The target is an OmpA family protein: MIRALLLLLAMMAPAAAQLRDFSCVGAERLEGDAVSLDFQRGADRLTPEAIAVLAPLAESGKAAPERNFCVLGFAASPEGGAQTASRLAARRARAVALQLSQLGIERDRVRAEARTRGFSTPREGRGVDRRAGARIILLPLS

The starting design is an 82-residue minibinder: NEKTIVKIVYLIRKSIIKSKQKKVAKKLKIVNNLIKINEEIGDDELEEELDTAEQILLAQKTRLFNAEFDLDEAYQAFLDAQ

The predicted pose of the binder on its target:
């Protein structure tokens, strides 16, 4: 009885902890303090390279505790349709949000959201255009 | 017994999440259809309102996905501890 109740309470707790008032609507348009992360096909695990790219942004976030993060995840539609891609995008955004927490960012400063399309890496003019699997934005102060 | 109670609560919570996911999916379908129609019309103010509505719904969809993922992980952890 008591163990089951504790497990159920733990299942419900994260939804109640969202206290900061900010929005990720339109965040993908922001060009300031932001990074894009690549993932291997079908994967939601961060590589050591991706963690290294994320770490300086996390340091900027720790230096500016009033600024919040938007983590936007994306996946190309694999065989099996858009719902599978939407789930992978959400897993990628979740993985990045967890990594930010492990790097010292408070959980209530981070919103992880799946998006319907990927983010292009900046085009270099050499003919390669890649879609990022996640984009992380340290939001400016309003 | 504890196993049966936990399974029943899990199934109830899972059903609630799935119901909410279905409602969000229906709203997203409507918004996405309107976005497609507006691509033909070219109304910039409507485009911005529809993009905003879509992103609010996508945020909600993501929260429901995470709630489902956390519920499934917690239930599996309970089973593994038995």
């Amino acid at each position: 009885m008591i163990r089951a109740l504790l497990l159920l309470l733990a299942m419900m707790a994260p939804a109640a902890a969202q206290l900061r008032d900010f929005s990720c609507v339109g965040a993908e348009r922001l060009e300031g303090d932001a990074v894009s992360l690549d993932f291997q096909r079908g994967a939601d695990r961060l590589t050591p390279e991706a963690i290294a790219v994320l770490a300086p942004l996390a340091e900027s976030g720790k230096a500016a505790p009033e600024r919040n993060f938007c983590v936007l995840g994306f996946a190309a539609s694999p065989e099996g349709g858009a719902q599978t891609a939407s789930r992978l995008a959400a897993r990628r955004a979740r993985a990045v949000a967890l990594q930010l927490s492990q790097l010292g960012i408070e959980r209530d400063r981070v919103r992880a959201e799946a998006r319907t399309r990927g983010f292009s890496t900046p085009r270099e003019g050499r003919g390669v255009d890649r879609r990022a699997g996640a984009r992380i934005i340290l939001l400016p102060l309003s | 017994n504890e196993k049966t109670i936990v399974k029943i609560v899990y199934l109830i919570r899972k059903s609630i999440i799935k119901s909410k996911q279905k409602k969000v999916a229906k709203k997203l379908k409507i918004v996405n259809n309107l976005i497609k129609i507006n691509e033909e019309i070219g109304d910039d103010e409507l485009e911005e309102e529809l993009d905003t509505a879509e992103q609010i719904l996508l945020a909600q969809k993501t929260r429901l996905f995470n709630a489902e993922f956390d519920l499934d992980e917690a239930y599996q952890a309970f089973l593994d501890a038995q």

The target's site includes a hydrophobic helix (Leu7, Leu8, Met11), a stretch from Val25 to Arg29, an arginine-rich helix (Arg87, Ala90, Arg91, Arg94), and a strand and loop from Arg111 to Arg115. All structures and outcomes here are computed predictions, not laboratory measurements. Each mutant is made from and compared with the working design, the best so far. Swapped residues are always the binder's, and the partners they touch are the target's.

Q: Gln55 hydrogen-bonds to Glu28 and the Gly26 backbone, and Leu58 rests on Arg115 and Thr116. True or false: swapping glutamine 55 to glutamate and leucine 58 to phenylalanine would boost predicted affinity.

A: False; predicted affinity drops sharply, and no reliable binding pose emerges. Glutamate may repel Glu28, or the ring may crowd the loop.

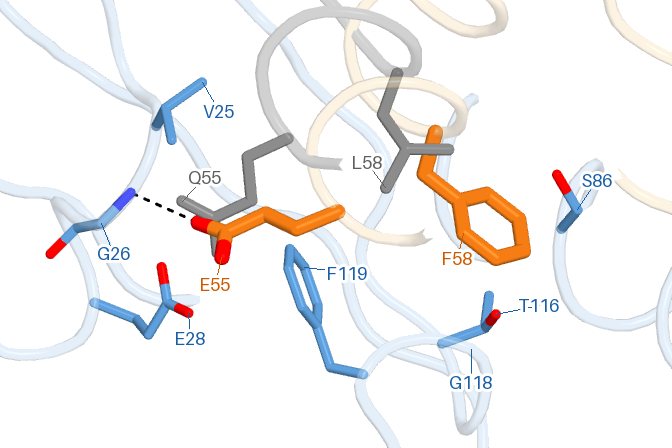
Glutamine 55 to glutamate and leucine 58 to phenylalanine near target Glu28 and Thr116, with old side chains gray, new ones orange and the target blue. In every panel, a dashed line is a polar contact in that particular model; the text counts only contacts that most of the models share.

Q: Glu2 grazes the target's N-terminus, and Ala59 lies against Glu113. Does swapping glutamate 2 to aspartate and alanine 59 to arginine reduce predicted affinity?

A: Yes, it seems to fall steeply. The binder cannot be confidently placed. Despite its complementary charge, arginine may be too large beside Glu113.

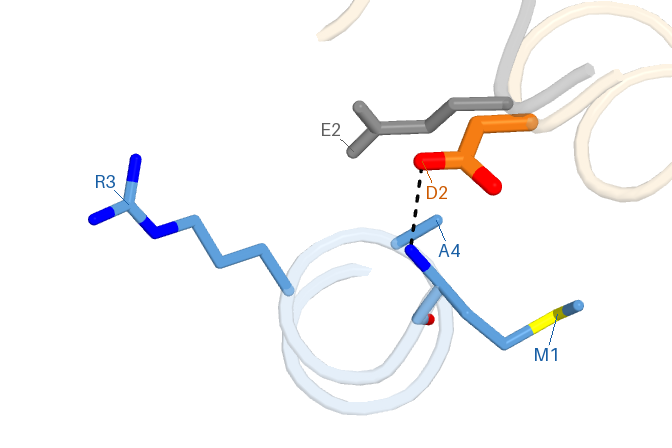
Glutamate 2 to aspartate, near target Met1, Arg3 and Ala4.

Q: Asp70 forms a salt bridge with Arg94, and Gln82 brushes Arg3. Does swapping aspartate 70 to glutamine and glutamine 82 to glutamate undermine the working design?

A: Yes, predicted binding suffers badly, leaving no dependable pose. Losing the charge that pairs with Arg94 is a plausible cause.

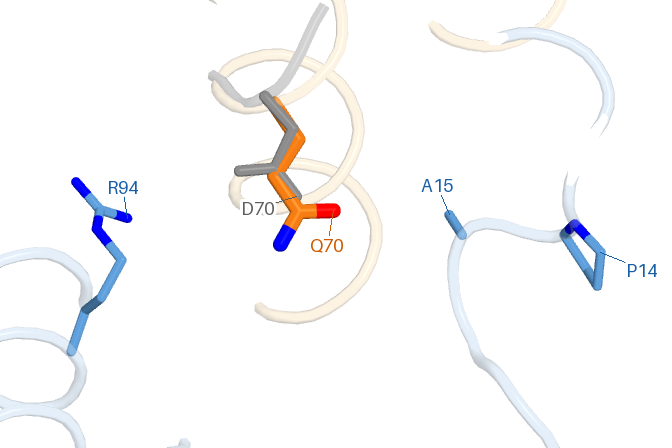
Aspartate 70 to glutamine, near target Arg94.

Q: Phe69 leans on Arg94, and Gln82 skims Arg3. True or false: swapping phenylalanine 69 to leucine and glutamine 82 to tryptophan would boost predicted affinity.

A: False; it stays about level, and the starting design stands. Leu69 still meets Arg94, apparently an adequate substitute here, while Trp82 finds no lasting partner.

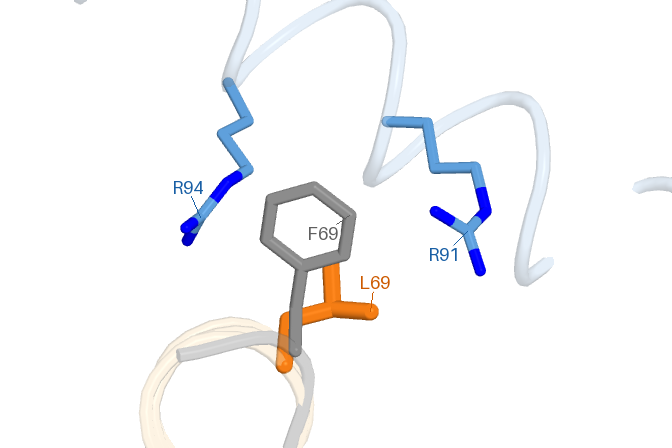
Phenylalanine 69 to leucine, near target Arg91 and Arg94.

Q: Ala59 touches Glu113, and Phe65 covers Arg87, Ala90 and Arg91. Does swapping alanine 59 to serine and phenylalanine 65 to leucine reduce predicted affinity?

A: No, it seems to rise greatly, and this mutant becomes the working design. Ser59 hydrogen-bonds to Glu113, and Leu65 keeps Arg87 and Ala90. The binder's Phe69 now reaches Ala90, and its Glu73 pairs with Arg94. The added hydroxyl, a closer fit around leucine, or both could be responsible.

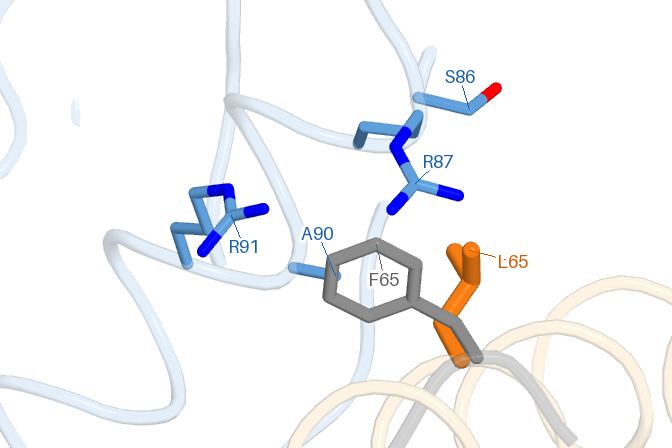
Phenylalanine 65 to leucine, near target Arg87, Ala90 and Arg91.

Q: Glu48 makes a salt bridge with Arg29, and Thr52 sits on Val25. Does swapping glutamate 48 to tryptophan and threonine 52 to phenylalanine undermine the working design?

A: Yes, modelled binding weakens. Phe52 retains Val25, but Trp48 only grazes Arg29, which pairs with the binder's Asp51 instead. Large rings may suit this partly charged patch poorly.

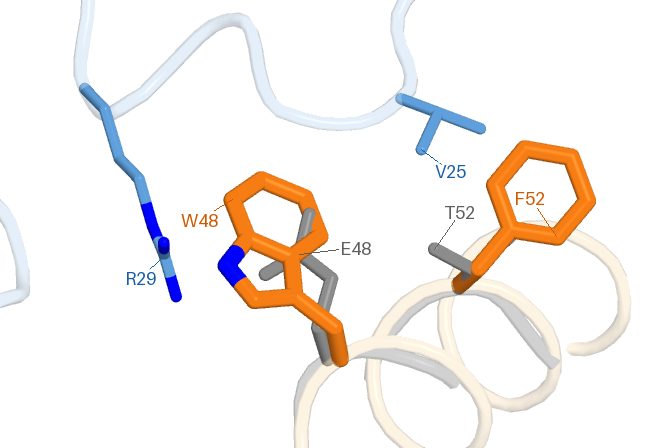
Glutamate 48 to tryptophan and threonine 52 to phenylalanine near target Val25 and Arg29, with the old binder overlaid on the new pose.

Q: Glu39 has no stable partner, and Ala74 touches Met11. True or false: swapping glutamate 39 to asparagine and alanine 74 to threonine would boost predicted affinity.

A: False; it hardly changes, and neither swap is kept. The binder shifts, Asn39 brushes Arg123 and Thr74 leaves Met11, suggesting that contact is dispensable.

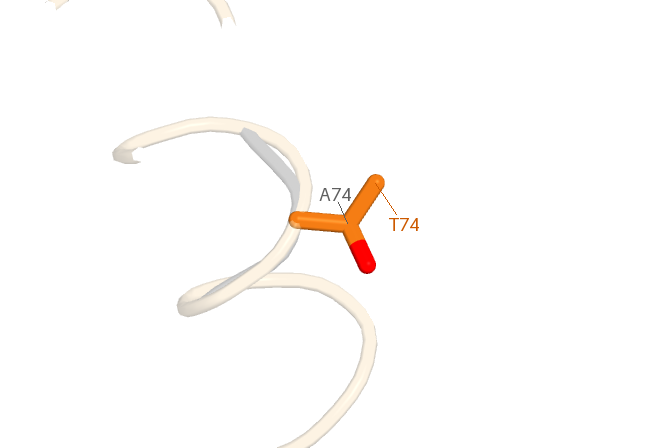
Alanine 74 to threonine, with the old binder overlaid on the new pose and no target residue close enough to draw.

Q: Glu48 pairs with Arg29, and Lys61 hydrogen-bonds to Ser86. Does swapping glutamate 48 to isoleucine and lysine 61 to arginine reduce predicted affinity?

A: No, it seems steady, and the working design stays. The pose moves, Ile48 loses Arg29, and Arg61 merely skims Ser86, Ala114 and Thr116. The contacts do not explain why these losses are tolerated.

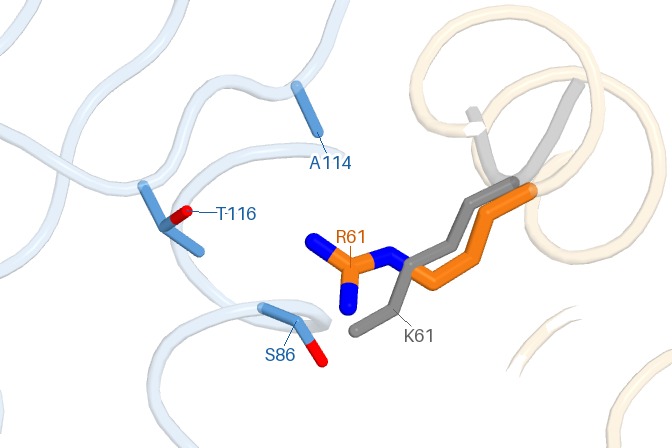
Lysine 61 to arginine, near target Ser86, Ala114 and Thr116.

Q: Leu65 meets Arg87 and Ala90, while Phe69 spans Ala90, Arg91 and Arg94. Does swapping leucine 65 to phenylalanine and phenylalanine 69 to tryptophan undermine the working design?

A: Yes, predicted binding is far weaker. Phe65 regains Arg91, but Trp69 loses Ala90, and the binder's Glu68 and Glu73 lose their salt bridges. The combined bulk probably keeps the helices from seating closely.

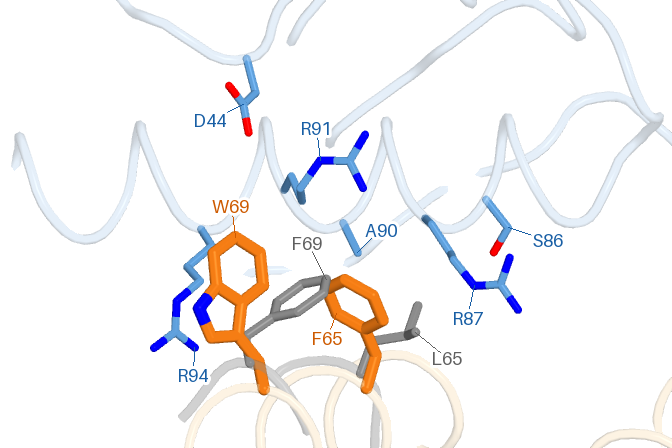
Leucine 65 to phenylalanine and phenylalanine 69 to tryptophan, near target Arg87, Ala90, Arg91 and Arg94.

Q: Arg13 grazes Met12, and Ala74 rests on Met11. True or false: swapping arginine 13 to leucine and alanine 74 to asparagine would boost predicted affinity.

A: False; it stays roughly level, so neither swap carries forward. Leu13 settles against Met12 and Asn74 against Met11. These flexible methionines seem to accept varied neighbours.

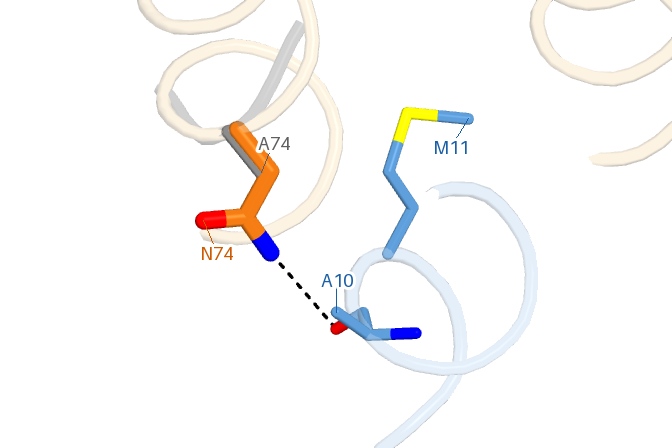
Alanine 74 to asparagine, near target Ala10 and Met11.

Q: Ile35 brushes Arg117, and Phe69 covers Ala90, Arg91 and Arg94. Does swapping isoleucine 35 to methionine and phenylalanine 69 to tyrosine reduce predicted affinity?

A: Yes, it seems to drop markedly. Met35 has no steady partner, Tyr69 loses Ala90, and the salt bridges from binder Glu48 and Glu73 disappear. Tyrosine's hydroxyl may fit poorly near nonpolar Ala90.

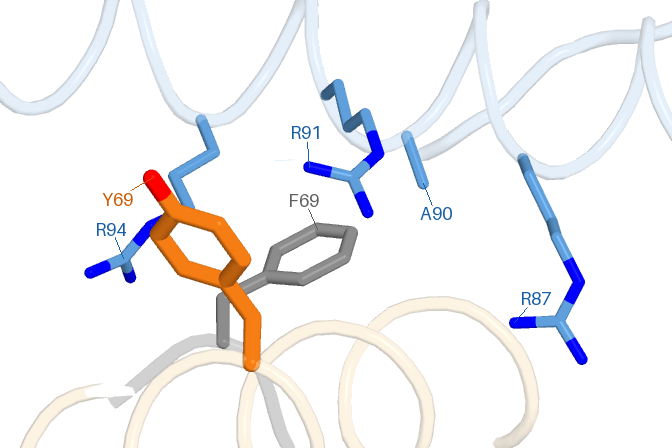
Phenylalanine 69 to tyrosine, near target Ala90, Arg91 and Arg94.

Q: Arg63 sits near the similarly charged Arg111, and Asn66 hydrogen-bonds to Arg94. Does swapping arginine 63 to aspartate and asparagine 66 to isoleucine undermine the working design?

A: No, predicted binding improves, making this the new working design. Asp63 has no stable contact, while Ile66 lies against Arg94. Relief from repulsion and packing along arginine's carbon stem may both help, though neither swap is tested alone.

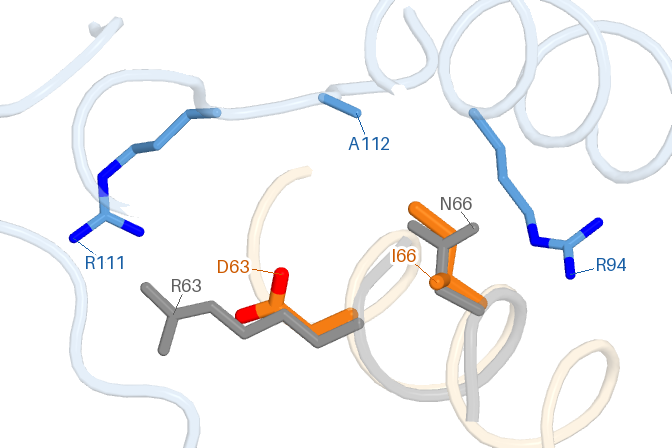
Arginine 63 to aspartate and asparagine 66 to isoleucine, near target Arg94 and Arg111.

Q: Leu58 skims Ala114 and Arg115, and Phe69 now spans Arg87, Ala90, Arg91 and Arg94. True or false: swapping leucine 58 to isoleucine and phenylalanine 69 to isoleucine would boost predicted affinity.

A: False; it goes far down. Ile69 keeps the same partners and Ile58 reaches Phe119, but binder Thr52 loses Val25 and Gln55 loses Arg115. Branching near the backbone may disturb how the helix sits.

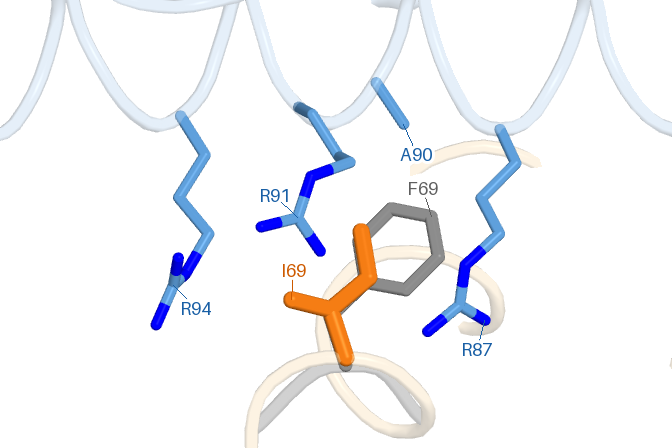
Phenylalanine 69 to isoleucine, near target Arg87, Ala90, Arg91 and Arg94.

Q: Glu48 pairs with Arg29, and Phe69 lies on the arginine-rich helix. Does swapping glutamate 48 to valine and phenylalanine 69 to lysine reduce predicted affinity?

A: Yes, it seems to plunge, and the pose becomes uncertain. Lysine among arginines is probably repelled, and valine cannot form a salt bridge.

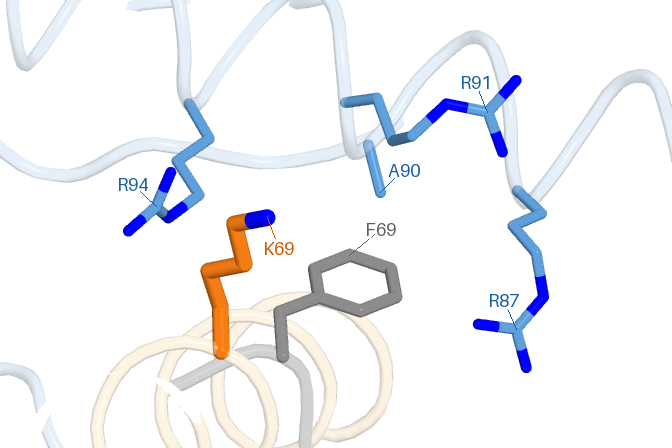
Phenylalanine 69 to lysine, near target Arg87, Arg91 and Arg94.

Q: Ile5 grazes Leu8, while Arg13 touches Met11 and Met12 and hydrogen-bonds to the Met11 backbone. Does swapping isoleucine 5 to threonine and arginine 13 to histidine undermine the working design?

A: No, the mutant keeps pace in predicted binding, though it is not adopted. Both positions disengage as the binder shifts, and its Asp63 hydrogen-bonds to Gln18, perhaps compensating.

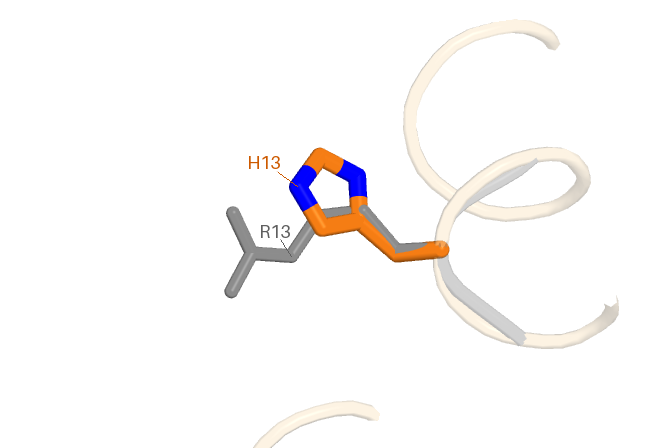
Arginine 13 to histidine, with the old binder overlaid on the new pose and no target residue within drawing range.

Q: Glu48 bridges to Arg29, and Leu58 brushes Ala114 and Arg115. True or false: swapping glutamate 48 to glutamine and leucine 58 to valine would boost predicted affinity.

A: False; it goes down. Gln48 loses Arg29, and Val58 meets Phe119. As with isoleucine there, binder Thr52 loses Val25 and Gln55 loses Arg115, again casting suspicion on branching at position 58.

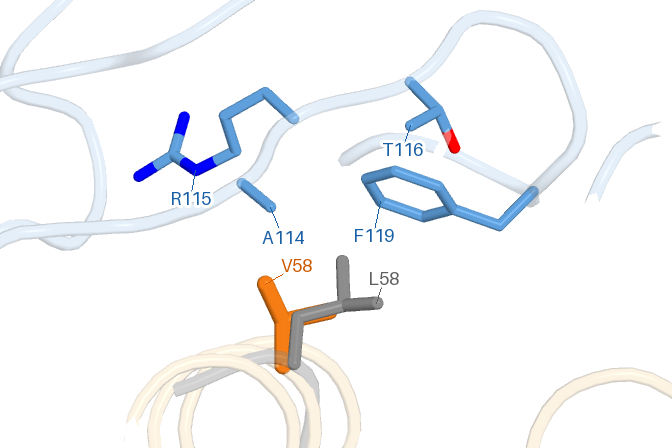
Leucine 58 to valine, near target Arg115 and Phe119.

Q: Gln55 hydrogen-bonds to Gly26 and Glu28 and touches Val25 and Arg115, while Ile66 rests on Arg94. Does swapping glutamine 55 to arginine and isoleucine 66 to tyrosine reduce predicted affinity?

A: Yes, it seems to decrease greatly. Arg55 pairs with Glu28 but approaches positive Arg115, and Tyr66 hydrogen-bonds to the Ala90 and Arg94 backbone. The binder shifts and loses packing against Leu7, Leu8 and Met11, which likely outweighs the gains.

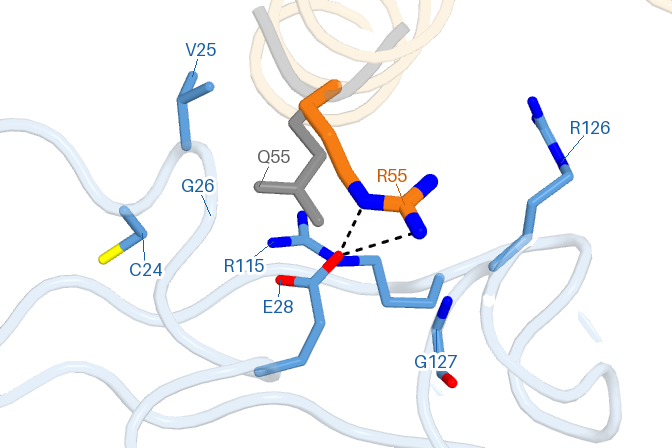
Glutamine 55 to arginine, near target Val25, Glu28 and Arg115.

Q: Glu48 forms a salt bridge with Arg29, as Glu73 does with Arg94. Does swapping glutamate 48 to alanine and glutamate 73 to arginine undermine the working design?

A: Yes, computed binding is much weaker. Ala48 loses its partner, and Arg73 puts a positive charge beside Arg94, probably turning attraction into repulsion.

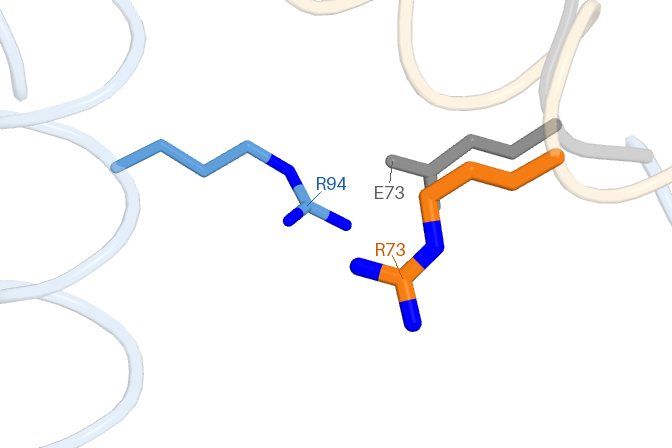
Glutamate 73 to arginine, near target Arg94.

Q: Thr52 touches Val25, and Phe69 covers Ala90 and the surrounding arginines. True or false: swapping threonine 52 to tryptophan and phenylalanine 69 to aspartate would boost predicted affinity.

A: False; it falls heavily. Trp52 keeps Val25, while Asp69 forms salt bridges with Arg87 and Arg91 but gives up Ala90 and Arg94. Charge pairing may not replace the ring's packing, though tryptophan's bulk could also be costly.

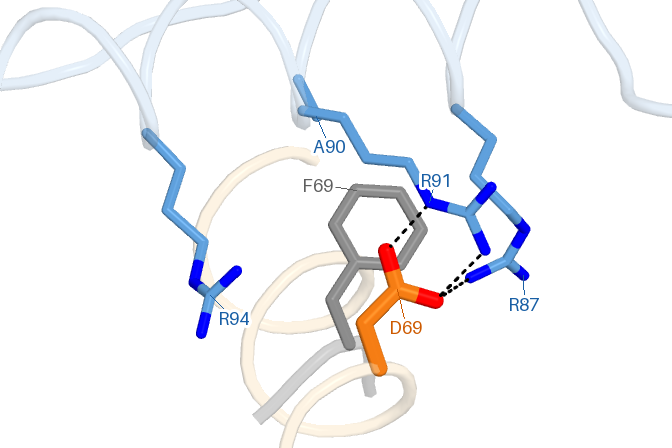
Phenylalanine 69 to aspartate, near target Arg87, Ala90, Arg91 and Arg94.

The best design overall carries Ser59, Asp63, Leu65 and Ile66, has a confidently modelled interface, and is predicted to bind far better than the start: NEKTIVKIVYLIRKSIIKSKQKKVAKKLKIVNNLIKINEEIGDDELEEELDTAEQILLSQKTDLLIAEFDLDEAYQAFLDAQ

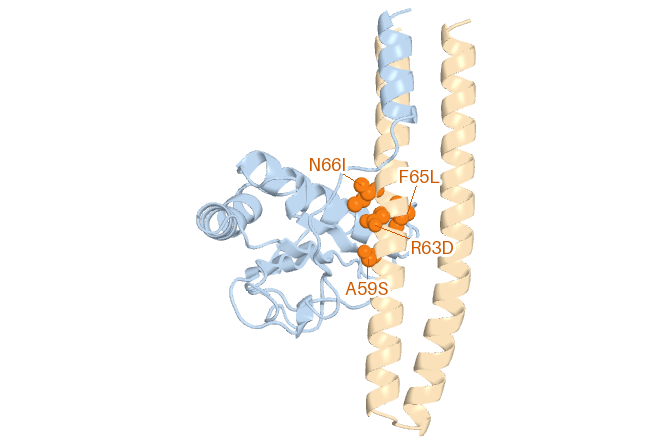
The final complex, with the target pale blue, the binder pale orange and side chains that differ from the start as orange spheres.

The predictions favor a binder whose second helix lays nonpolar side chains against the target's arginine-rich helix: Leu65, Ile66 and Phe69. Acidic residues flank them, with binder Glu68 facing Arg87, and Asp70 and Glu73 facing Arg94. Earlier along that binder helix, they favor neutral hydrogen-bonding residues, with Gln55 at Gly26 and Glu28 and a small Ser59 at Glu113, and no positive charge at position 63 near Arg111. Binder Val9, Leu71 and Phe78 cover the target's hydrophobic helix. Glu48 is worth retaining for Arg29, although one mutant does without it, while binder positions 13 and 74 appear tolerant.

Because the swaps come in pairs, individual blame remains an inference. Still, the predictions disfavor charge at binder position 55, arginine at 59 or 73, removing the acid at 70, large rings at 52, and valine or isoleucine at 58. At position 69, only leucine keeps pace with phenylalanine, and that is in the starting design; mutants with a larger, more polar, charged or beta-branched residue there are all predicted to bind far more weakly.